The target is a MoaD/ThiS family protein from a Saprospiraceae bacterium.

Target sequence: MIIKCFGIAKDITESKDIVIKDQHPESVAELRSFLRDSYPSFNKIPEYMVAVNMEYAPDDQLISENDVIAIIPPVSGG

Starting antibody Fv, numbered sequentially along each chain: VH: EVQLVESGGGVVQPGRSLRLSCAASGFTFSSSDMHWVRQAPGRGLEWVAVIKKDGSDKHYVDSVKGRFTISRDNSKNTLYLQMNSLRAEDTAVYFCASVVDDDVDVPDYWGQGTLVTVSS VL: DIQMTQSPSSLSASVGDRVTITCRASQSLTFDVNWYQQKPGKAPNLLIFAVITLHSGVPSRFSGSGSGTEFTLTISSLQPEDFAAYYCLQDEDYPWTFGQGTRLEIK

Structure prediction before any mutation:
């Protein structure tokens, strides 16, 4: 599973992509938990959005290994 | 407010050089990737070059490689484009563009441009 | 290099119309397609980034979609201020490339 990072999310992960090769999250909610555990600085921007297959996705949406996923941080300051 | 002001454009003969400057204010310049984008009169946009925020990573469109050098001085909040061996096809308005907001990776703030005309 | 081909090159439409502008990439892209608006004599303005994401301050009548090699900008109800040139931009690989542009004019 490849997750594309945008804006300041790239600073948190130090990469434009996160690659998950083995056990991947099976929902957007699980993905958010994975991100908090792997990259604690995501707690500083909790409002980031998740897009799955070119659409914004709710937390209960299921995701599979081949889905195209993006992390889009909030606009800072206002 | 974010401002980008280009300067240094003018009319020059082929084979000559120009240096463009872009003065930046209203944002943290040292945290922003900076771009040059040009537009020939009556034509579309062409991406020319990028310099990353720490100054170490630069990329160019093939038609300007070896002739143009992008650079920045973070202490002066200024972006530069050194243009050597100018050709007629380099005639364009040159825009300074910055990546400012936290959610984008492409330019979201632009200057008004400076015109470079290369003709005999 | 990735080529971006826009269609149509020009379009005449009336206020209130729904308009669609398409950009085709020479290879498959994912989220690295963006849309800019440019009014005559002005600098470009970012409308859409990451294919679908509306830039701050952009009216909700603008939307983006697409996947693979085909990407679309839609204006759901055209307003007088929307008559401008529109450009797609790919930022997946250097050199970054714009589409050739679409001129949207009042009918």
């Amino acid at each position: 599973m490849i997750i594309k990072c945008f804006g300041i999310a790239k600073d948190i992960t130090e990469s434009k992509d996160i690659v998950i090769k083995d056990q991947h999250p099976e929902s957007v909610a699980e993905l958010r938990s994975f991100l908090r555990d792997s990259y604690p600085s995501f707690n500083k921007i909790p409002e980031y959005m998740v897009a799955v297959n070119m659409e914004y996705a709710p937390d209960d949406q299921l995701i599979s290994e081949n889905d195209v996923i993006a992390i889009i941080p909030p606009v800072s300051g206002g | 407010e974010v401002q980008l002001v280009e300067s240094g454009g003018g009319v020059v003969q082929p084979g000559r050089s120009l240096r463009l400057s872009c003065a930046a204010s209203g944002f943290t310049f040292s945290s922003s990737d900076m771009h040059w984008v040009r537009q020939a009169p009556g034509r579309g946009l062409e991406w020319v070059a990028v310099i990353k925020k720490d100054g170490s990573d630069k990329h160019y469109v093939d038609s300007v490689k070896g002739r143009f050098t992008i650079s920045r001085d973070n202490s002066k909040n200024t972006l530069y484009l050194q243009m050597n061996s100018l050709r007629a096809e380099d005639t364009a308005v040159y825009f300074c563009a910055s990546v400012v907001d936290d959610d984008v990776d492409v330019p979201d703030y632009w200057g008004q441009g400076t015109l470079v005309t290369v003709s005999s | 290099d990735i080529q971006m081909t826009q269609s149509p090159s020009s379009l005449s439409a009336s206020v209130g119309d729904r308009v669609t502008i398409t950009c085709r990439a020479s290879q498959s892209l994912t989220f690295d397609v963006n849309w800019y608006q440019q009014k005559p004599g002005k600098a470009p303005n970012l409308l859409i980034f990451a294919v679908i994401t509306l830039h701050s301050g952009v009216p909700s009548r603008f939307s983006g979609s697409g996947s693979g090699t085909e990407f679309t900008l839609t204006i759901s109800s055209l307003q007088p201020e929307d008559f401008a040139a529109y450009y797609c931009l790919q930022d997946e690989d250097y050199p970054w490339t714009f589409g050739q542009g679409t001129r949207l004019e009042i009918k």

Nothing here is measured in a laboratory: the structures are computed, and the effect of each substitution is judged from a prediction model's score for the interface.

The first variant, H:D102H in the heavy chain's CDR-H3, is inferior to the starting design by the score. H:Asp102 makes a backbone-to-backbone hydrogen bond with Ile8 of the target and rests against Ile8 and Ser76. With histidine, the model no longer places the antibody reliably. Histidine can form the same backbone bond in principle, so the loss may reflect its bulkier ring or a change in loop shape. The starting design remains the baseline.

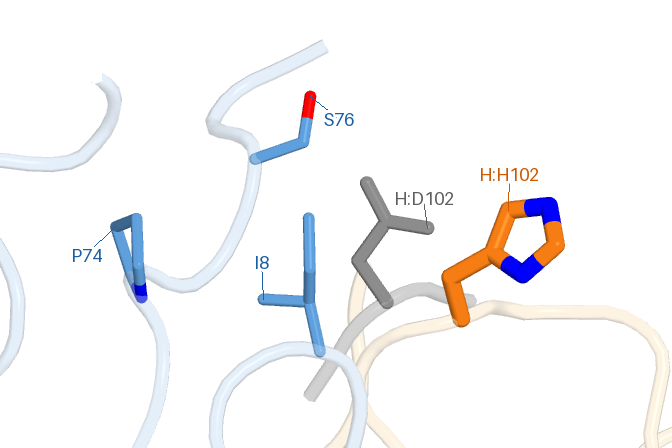
H:D102H beside target Ile8, Pro74 and Ser76, with the old side chain in gray, the new one in orange and the target's residues in blue. Each close-up shows one of several predicted models, with close polar atoms joined by dashes; a bond that most other predictions lack is treated as absent in the text.

H:D105L, further along the same loop, is predicted to destabilize the complex severely. H:Asp105 lies against target Phe6, hydrogen-bonds to the backbone of Gly7 and forms a salt bridge with Lys10. Leucine is similar in shape but has no polar side-chain atoms, and its inability to make either bond probably explains why no dependable binding mode emerges.

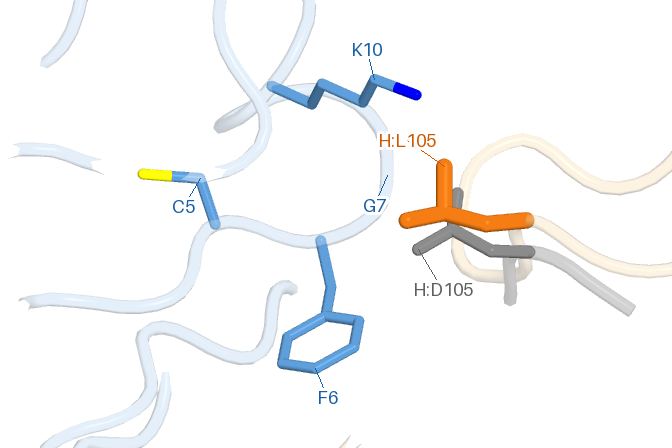
H:D105L with target Cys5, Phe6, Gly7 and Lys10.

In the light chain's CDR-L1, L:D32Q leaves the score essentially unchanged. L:Asp32 forms a salt bridge with target Lys4, which the neutral, longer glutamine exchanges for contact with Phe6. Either the salt bridge contributes little or the new packing compensates for it. The substitution is not retained.

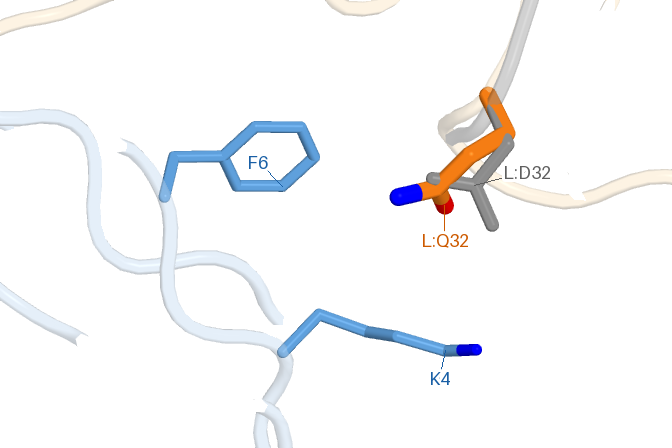
L:D32Q with target Lys4 and Phe6.

The variant combining H:D103Y and L:D32R is more likely to bind, by the model, and becomes the baseline. H:Asp103 sits against target Pro73 and Val75, and the tyrosine extends this contact to Pro74. An aromatic ring plausibly suits this nonpolar stretch better than a carboxylate does. L:Arg32 gives up the Lys4 salt bridge but reaches the backbone of Cys5 with a hydrogen bond and lies against Phe6. Elsewhere, L:Phe31 gains contact with Lys4 and L:Phe49 with Val75, while H:Asp102 keeps only its backbone bond. The gain cannot be divided between the two substitutions.

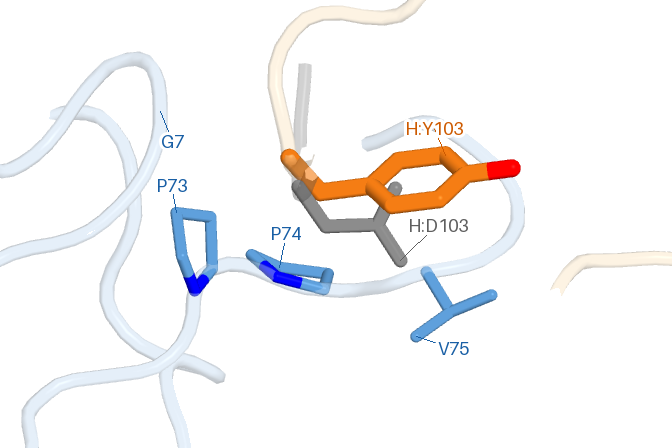
H:D103Y with target Gly7, Pro73, Pro74 and Val75.

For H:D102I together with L:R32D, the predicted effect is strongly negative. The baseline bonds H:Asp102 to the backbone of target Ile8 and L:Arg32 to that of Cys5, whereas this variant has no trustworthy placement. The restored aspartate is probably too short to take over the arginine's bond and its contact with Phe6. Aspartate is tolerated there in the starting design, however, so the isoleucine or the combination may be responsible.

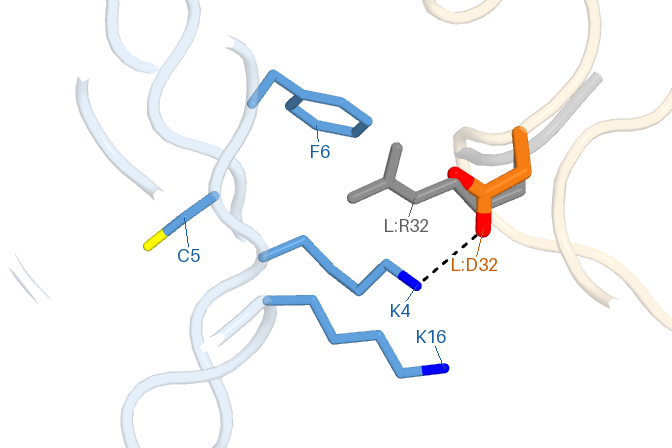
L:R32D with target Lys4, Cys5, Phe6 and Lys16.

L:F31D with L:D93R is expected to hurt greatly. L:Phe31 nestles among target Phe6, Ala51, Met54, Val68, Ile69 and Ala70, with Lys4 alongside, while L:Asp93 in CDR-L3 has no consistent partner. The model cannot settle on a complex for this variant. Placing a charge on so hydrophobic a patch is the likelier cause, although this pair alone does not establish it.

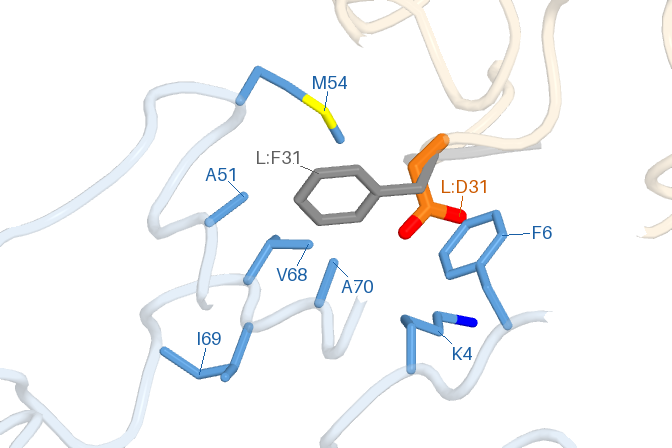
L:F31D with target Lys4, Phe6, Ala51, Met54, Val68, Ile69 and Ala70.

Pairing H:D102P with L:I52L gives a variant far inferior by the score. In the baseline, H:Asp102 holds its backbone bond to target Ile8, and L:Ile52 in CDR-L2 lies along Met54, Glu55 and Tyr56. The new arrangement is too uncertain to assign contacts. Proline restricts the backbone and lacks an amide hydrogen, so it is a more plausible source of disruption than the conservative change to leucine.

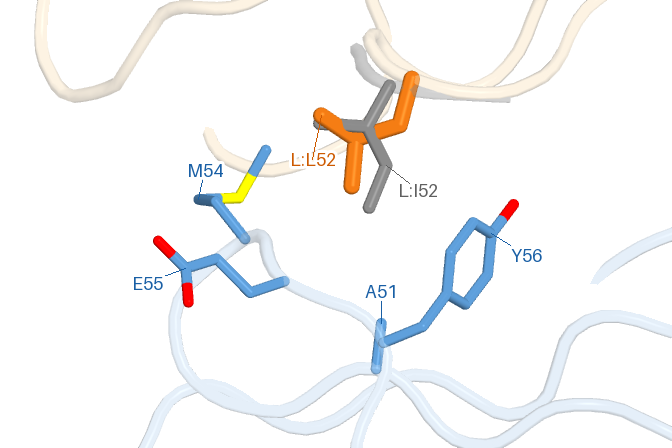
L:I52L with target Ala51, Met54, Glu55 and Tyr56.

H:D102I combined with L:T53S is less likely to bind than the baseline, according to the model. H:Ile102 preserves the backbone bond and also leans on target Ile8, so isoleucine here need not abolish the binding mode. L:Ser53 keeps the threonine's hydrogen bond to Tyr56 but, lacking its methyl group, no longer packs against it. H:Tyr103 loses Val75, L:Phe49 loses both Ile72 and Val75, and L:Arg32 comes close to the similarly charged Lys10. A new contact between L:Ile52 and Ile72 apparently does not offset these changes, which cannot be traced to either substitution alone.

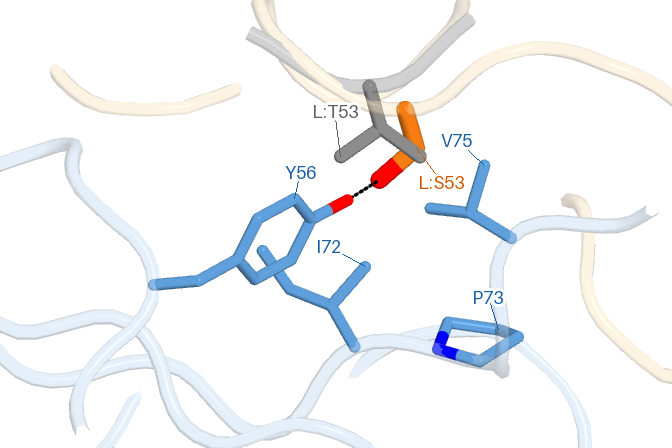
L:T53S with target Tyr56, Ile72, Pro73 and Val75.

The adjacent substitutions H:Y103N and H:V104I are predicted to destabilize the complex. H:Asn103 still meets target Pro73, Pro74 and Val75, and even adds a hydrogen bond to the Pro74 backbone. Residue H:104 only grazes Gly7, whether valine or isoleucine. Meanwhile, L:Phe49 parts from Val75 and L:Thr53 stops packing against Tyr56. The result suggests that an added hydrogen bond may not replace a broad ring on this surface, though the isoleucine could also contribute.

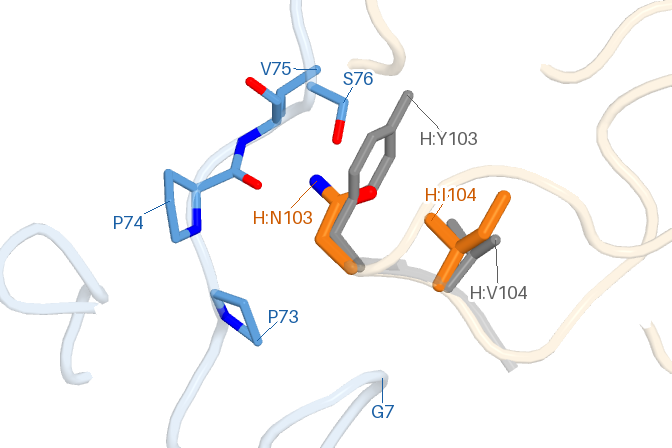
H:Y103N and H:V104I with target Gly7, Pro73, Pro74, Val75 and Ser76.

L:T30Y is expected to help, and it is carried into the baseline. L:Thr30 touches target Lys4 and Val68, whereas the tyrosine touches only Val68, so local packing does not explain the gain. L:Glu92 acquires a salt bridge with Lys16, while also approaching the negatively charged Asp17. The benefit may therefore come indirectly, through a small shift of the light chain.

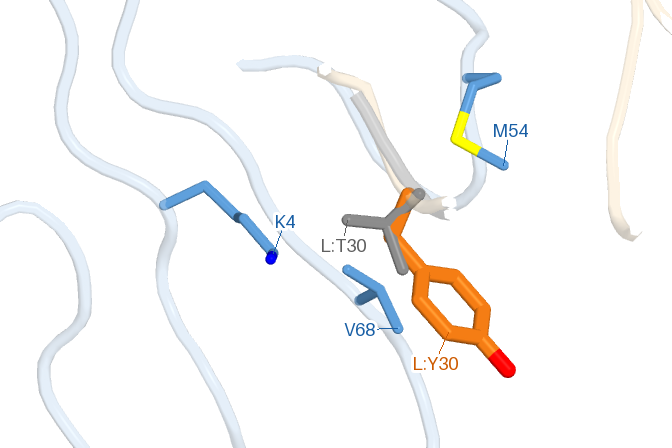
L:T30Y with target Lys4, Met54 and Val68.

H:D105Y makes binding much less likely in the model, which finds no convincing placement for the antibody. Tyrosine might in principle pack against target Phe6, but it cannot reproduce the aspartate's salt bridge with Lys10 and is probably too long to bond to the Gly7 backbone. Together with the leucine result, this points to a need for a compact, negatively charged side chain.

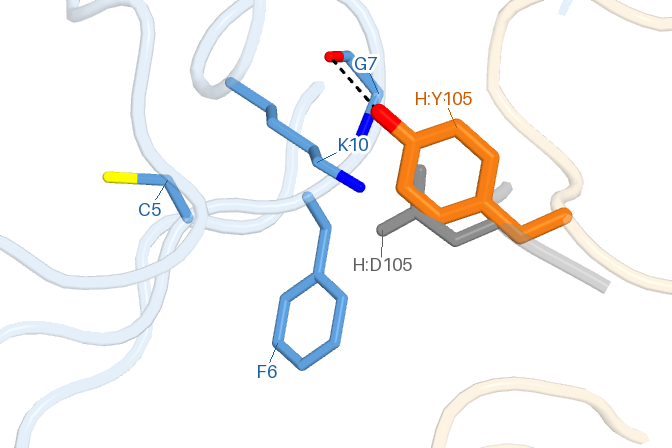
H:D105Y with target Cys5, Phe6, Gly7 and Lys10.

Tested alone, L:F31D has a large negative predicted effect. The phenylalanine's fit against target Phe6, Ala51, Met54 and the Val68 to Ala70 strand gives way to an unresolved complex. This substitution is thus sufficient for a loss like that seen alongside L:D93R, presumably because aspartate neither covers the hydrophobic patch nor tolerates burial in it.

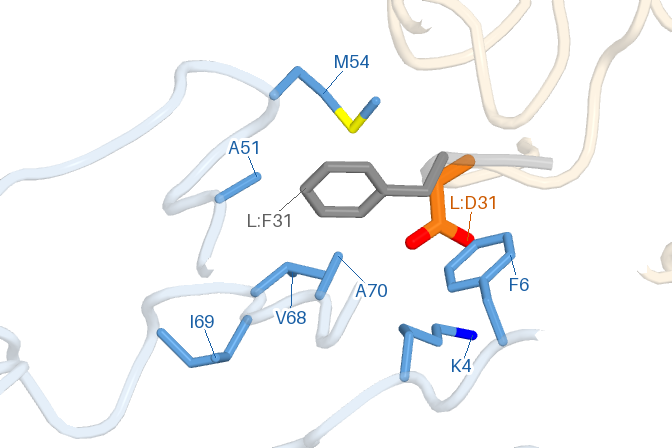
L:F31D with target Lys4, Phe6, Ala51, Met54, Val68, Ile69 and Ala70.

By the score, H:Y103H with L:I52L is inferior to the baseline. The smaller histidine ring keeps target Pro73 and Val75 but loses Pro74, and L:Leu52 keeps Met54 and Tyr56 but loses Glu55. Either reduction in coverage could account for the decline. Leucine is compatible with a defined complex here, which strengthens the suspicion that proline drives the earlier loss.

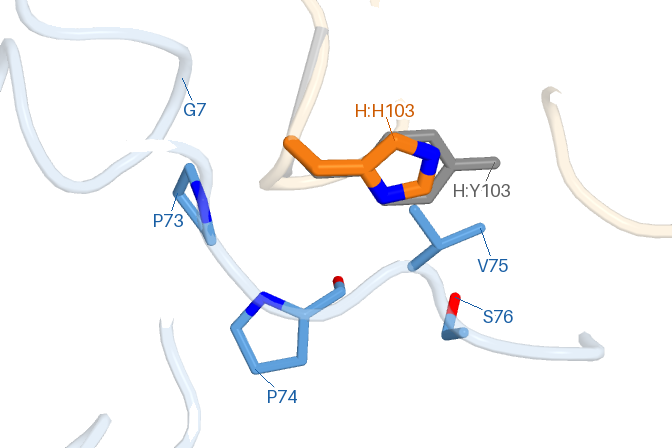
H:Y103H with target Gly7, Pro73, Pro74, Val75 and Ser76.

H:V104N and L:T53A together are predicted to stabilize the complex, and both enter the baseline. H:Asn104, like the valine, merely brushes target Gly7. L:Ala53 gives up the hydrogen bond to Tyr56 and instead rests on Ile72, a fitting partner for a methyl group. L:Phe31 gains Asn53, while H:Tyr103 loses Pro74. Evidently neither the Tyr56 bond nor the Pro74 contact is essential. The alanine shows the clearer change at the interface, but the asparagine may matter through its effect on the loop.

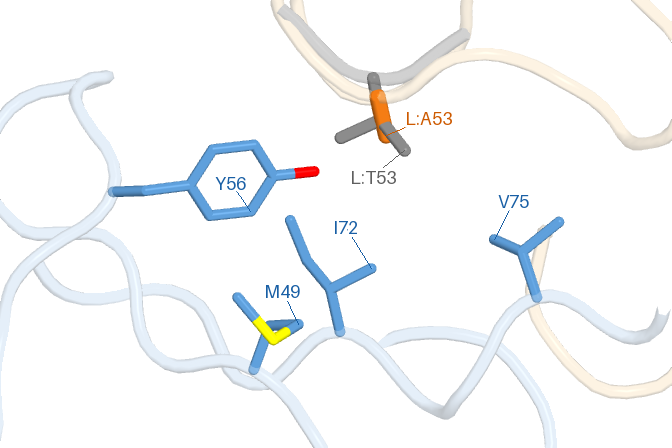
L:T53A with target Met49, Tyr56, Ile72 and Val75.

L:Y30S has no appreciable predicted effect. In the current baseline L:Tyr30 touches target Lys4 and Val68, and serine retains only Val68. The aromatic ring therefore seems dispensable in this background, consistent with its earlier benefit being indirect. The baseline keeps tyrosine.

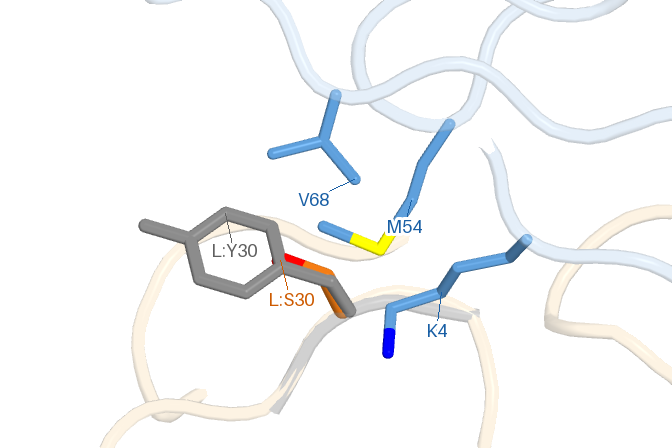
L:Y30S with target Lys4, Met54 and Val68.

The CDR-L2 substitutions L:A50Y and L:L54Y are expected to hurt substantially. Residue L:50 contacts target Phe6 as either alanine or tyrosine, and L:54 remains at the fringe of Val75. The visible losses fall on L:Phe31, which separates from Lys4, Asn53 and Ile69. A large ring in the alanine's place may prop the surfaces apart and unseat the phenylalanine, although the two tyrosines are not tested separately.

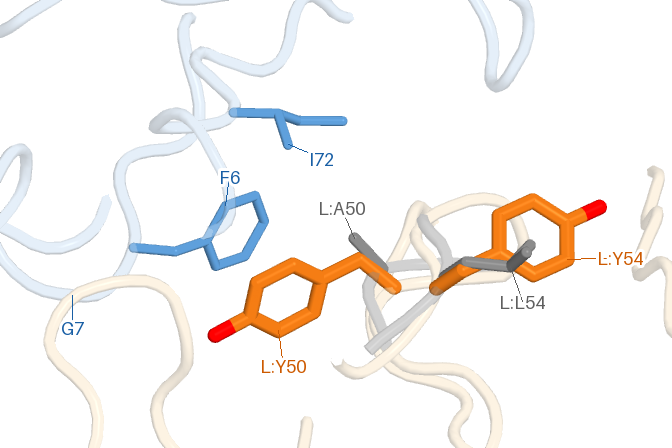
L:A50Y and L:L54Y with target Phe6, Gly7 and Ile72.

The best design overall carries H:D103Y, H:V104N, L:T30Y, L:D32R and L:T53A. It is far superior to the starting design by the score, and its interface is predicted with confidence.

Final sequence: VH: EVQLVESGGGVVQPGRSLRLSCAASGFTFSSSDMHWVRQAPGRGLEWVAVIKKDGSDKHYVDSVKGRFTISRDNSKNTLYLQMNSLRAEDTAVYFCASVVDDYNDVPDYWGQGTLVTVSS VL: DIQMTQSPSSLSASVGDRVTITCRASQSLYFRVNWYQQKPGKAPNLLIFAVIALHSGVPSRFSGSGSGTEFTLTISSLQPEDFAAYYCLQDEDYPWTFGQGTRLEIK

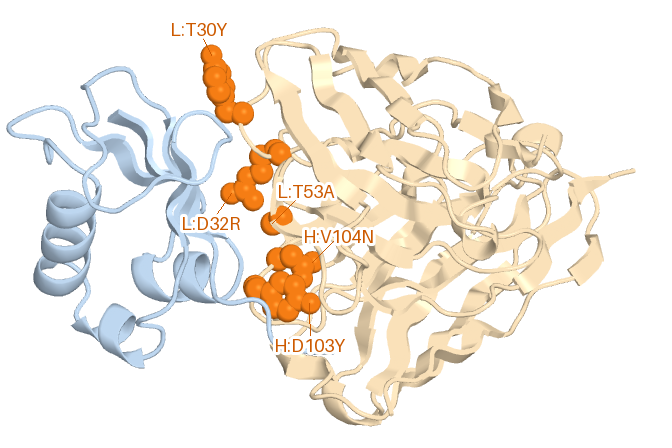
The whole final complex, with the target in pale blue, the binder in pale orange and the side chains that differ from the start as orange spheres.

For this target, the predictions favor a binder built on two anchors. One is a large hydrophobic side chain, L:Phe31, on the patch around target Phe6, Ala51, Met54 and Val68 to Ala70. The other is a short acidic one, H:Asp105, engaging Lys10 and the Gly7 backbone. Aspartate is also preferred at H:102, whose backbone pairs with Ile8. With less certainty, since the evidence comes from paired substitutions, the model favors tyrosine at H:103 over Pro73 and Val75, arginine at L:32 reaching the Cys5 backbone, isoleucine at L:52 along Met54 to Tyr56, and alanines at L:50 and L:53 against Phe6 and Ile72. Position L:30 accepts either a small or a large side chain. The changes to avoid, by these predictions, are a negative charge at L:31, hydrophobic or aromatic replacements at H:105, histidine and probably proline or isoleucine at H:102, and added bulk in CDR-L2.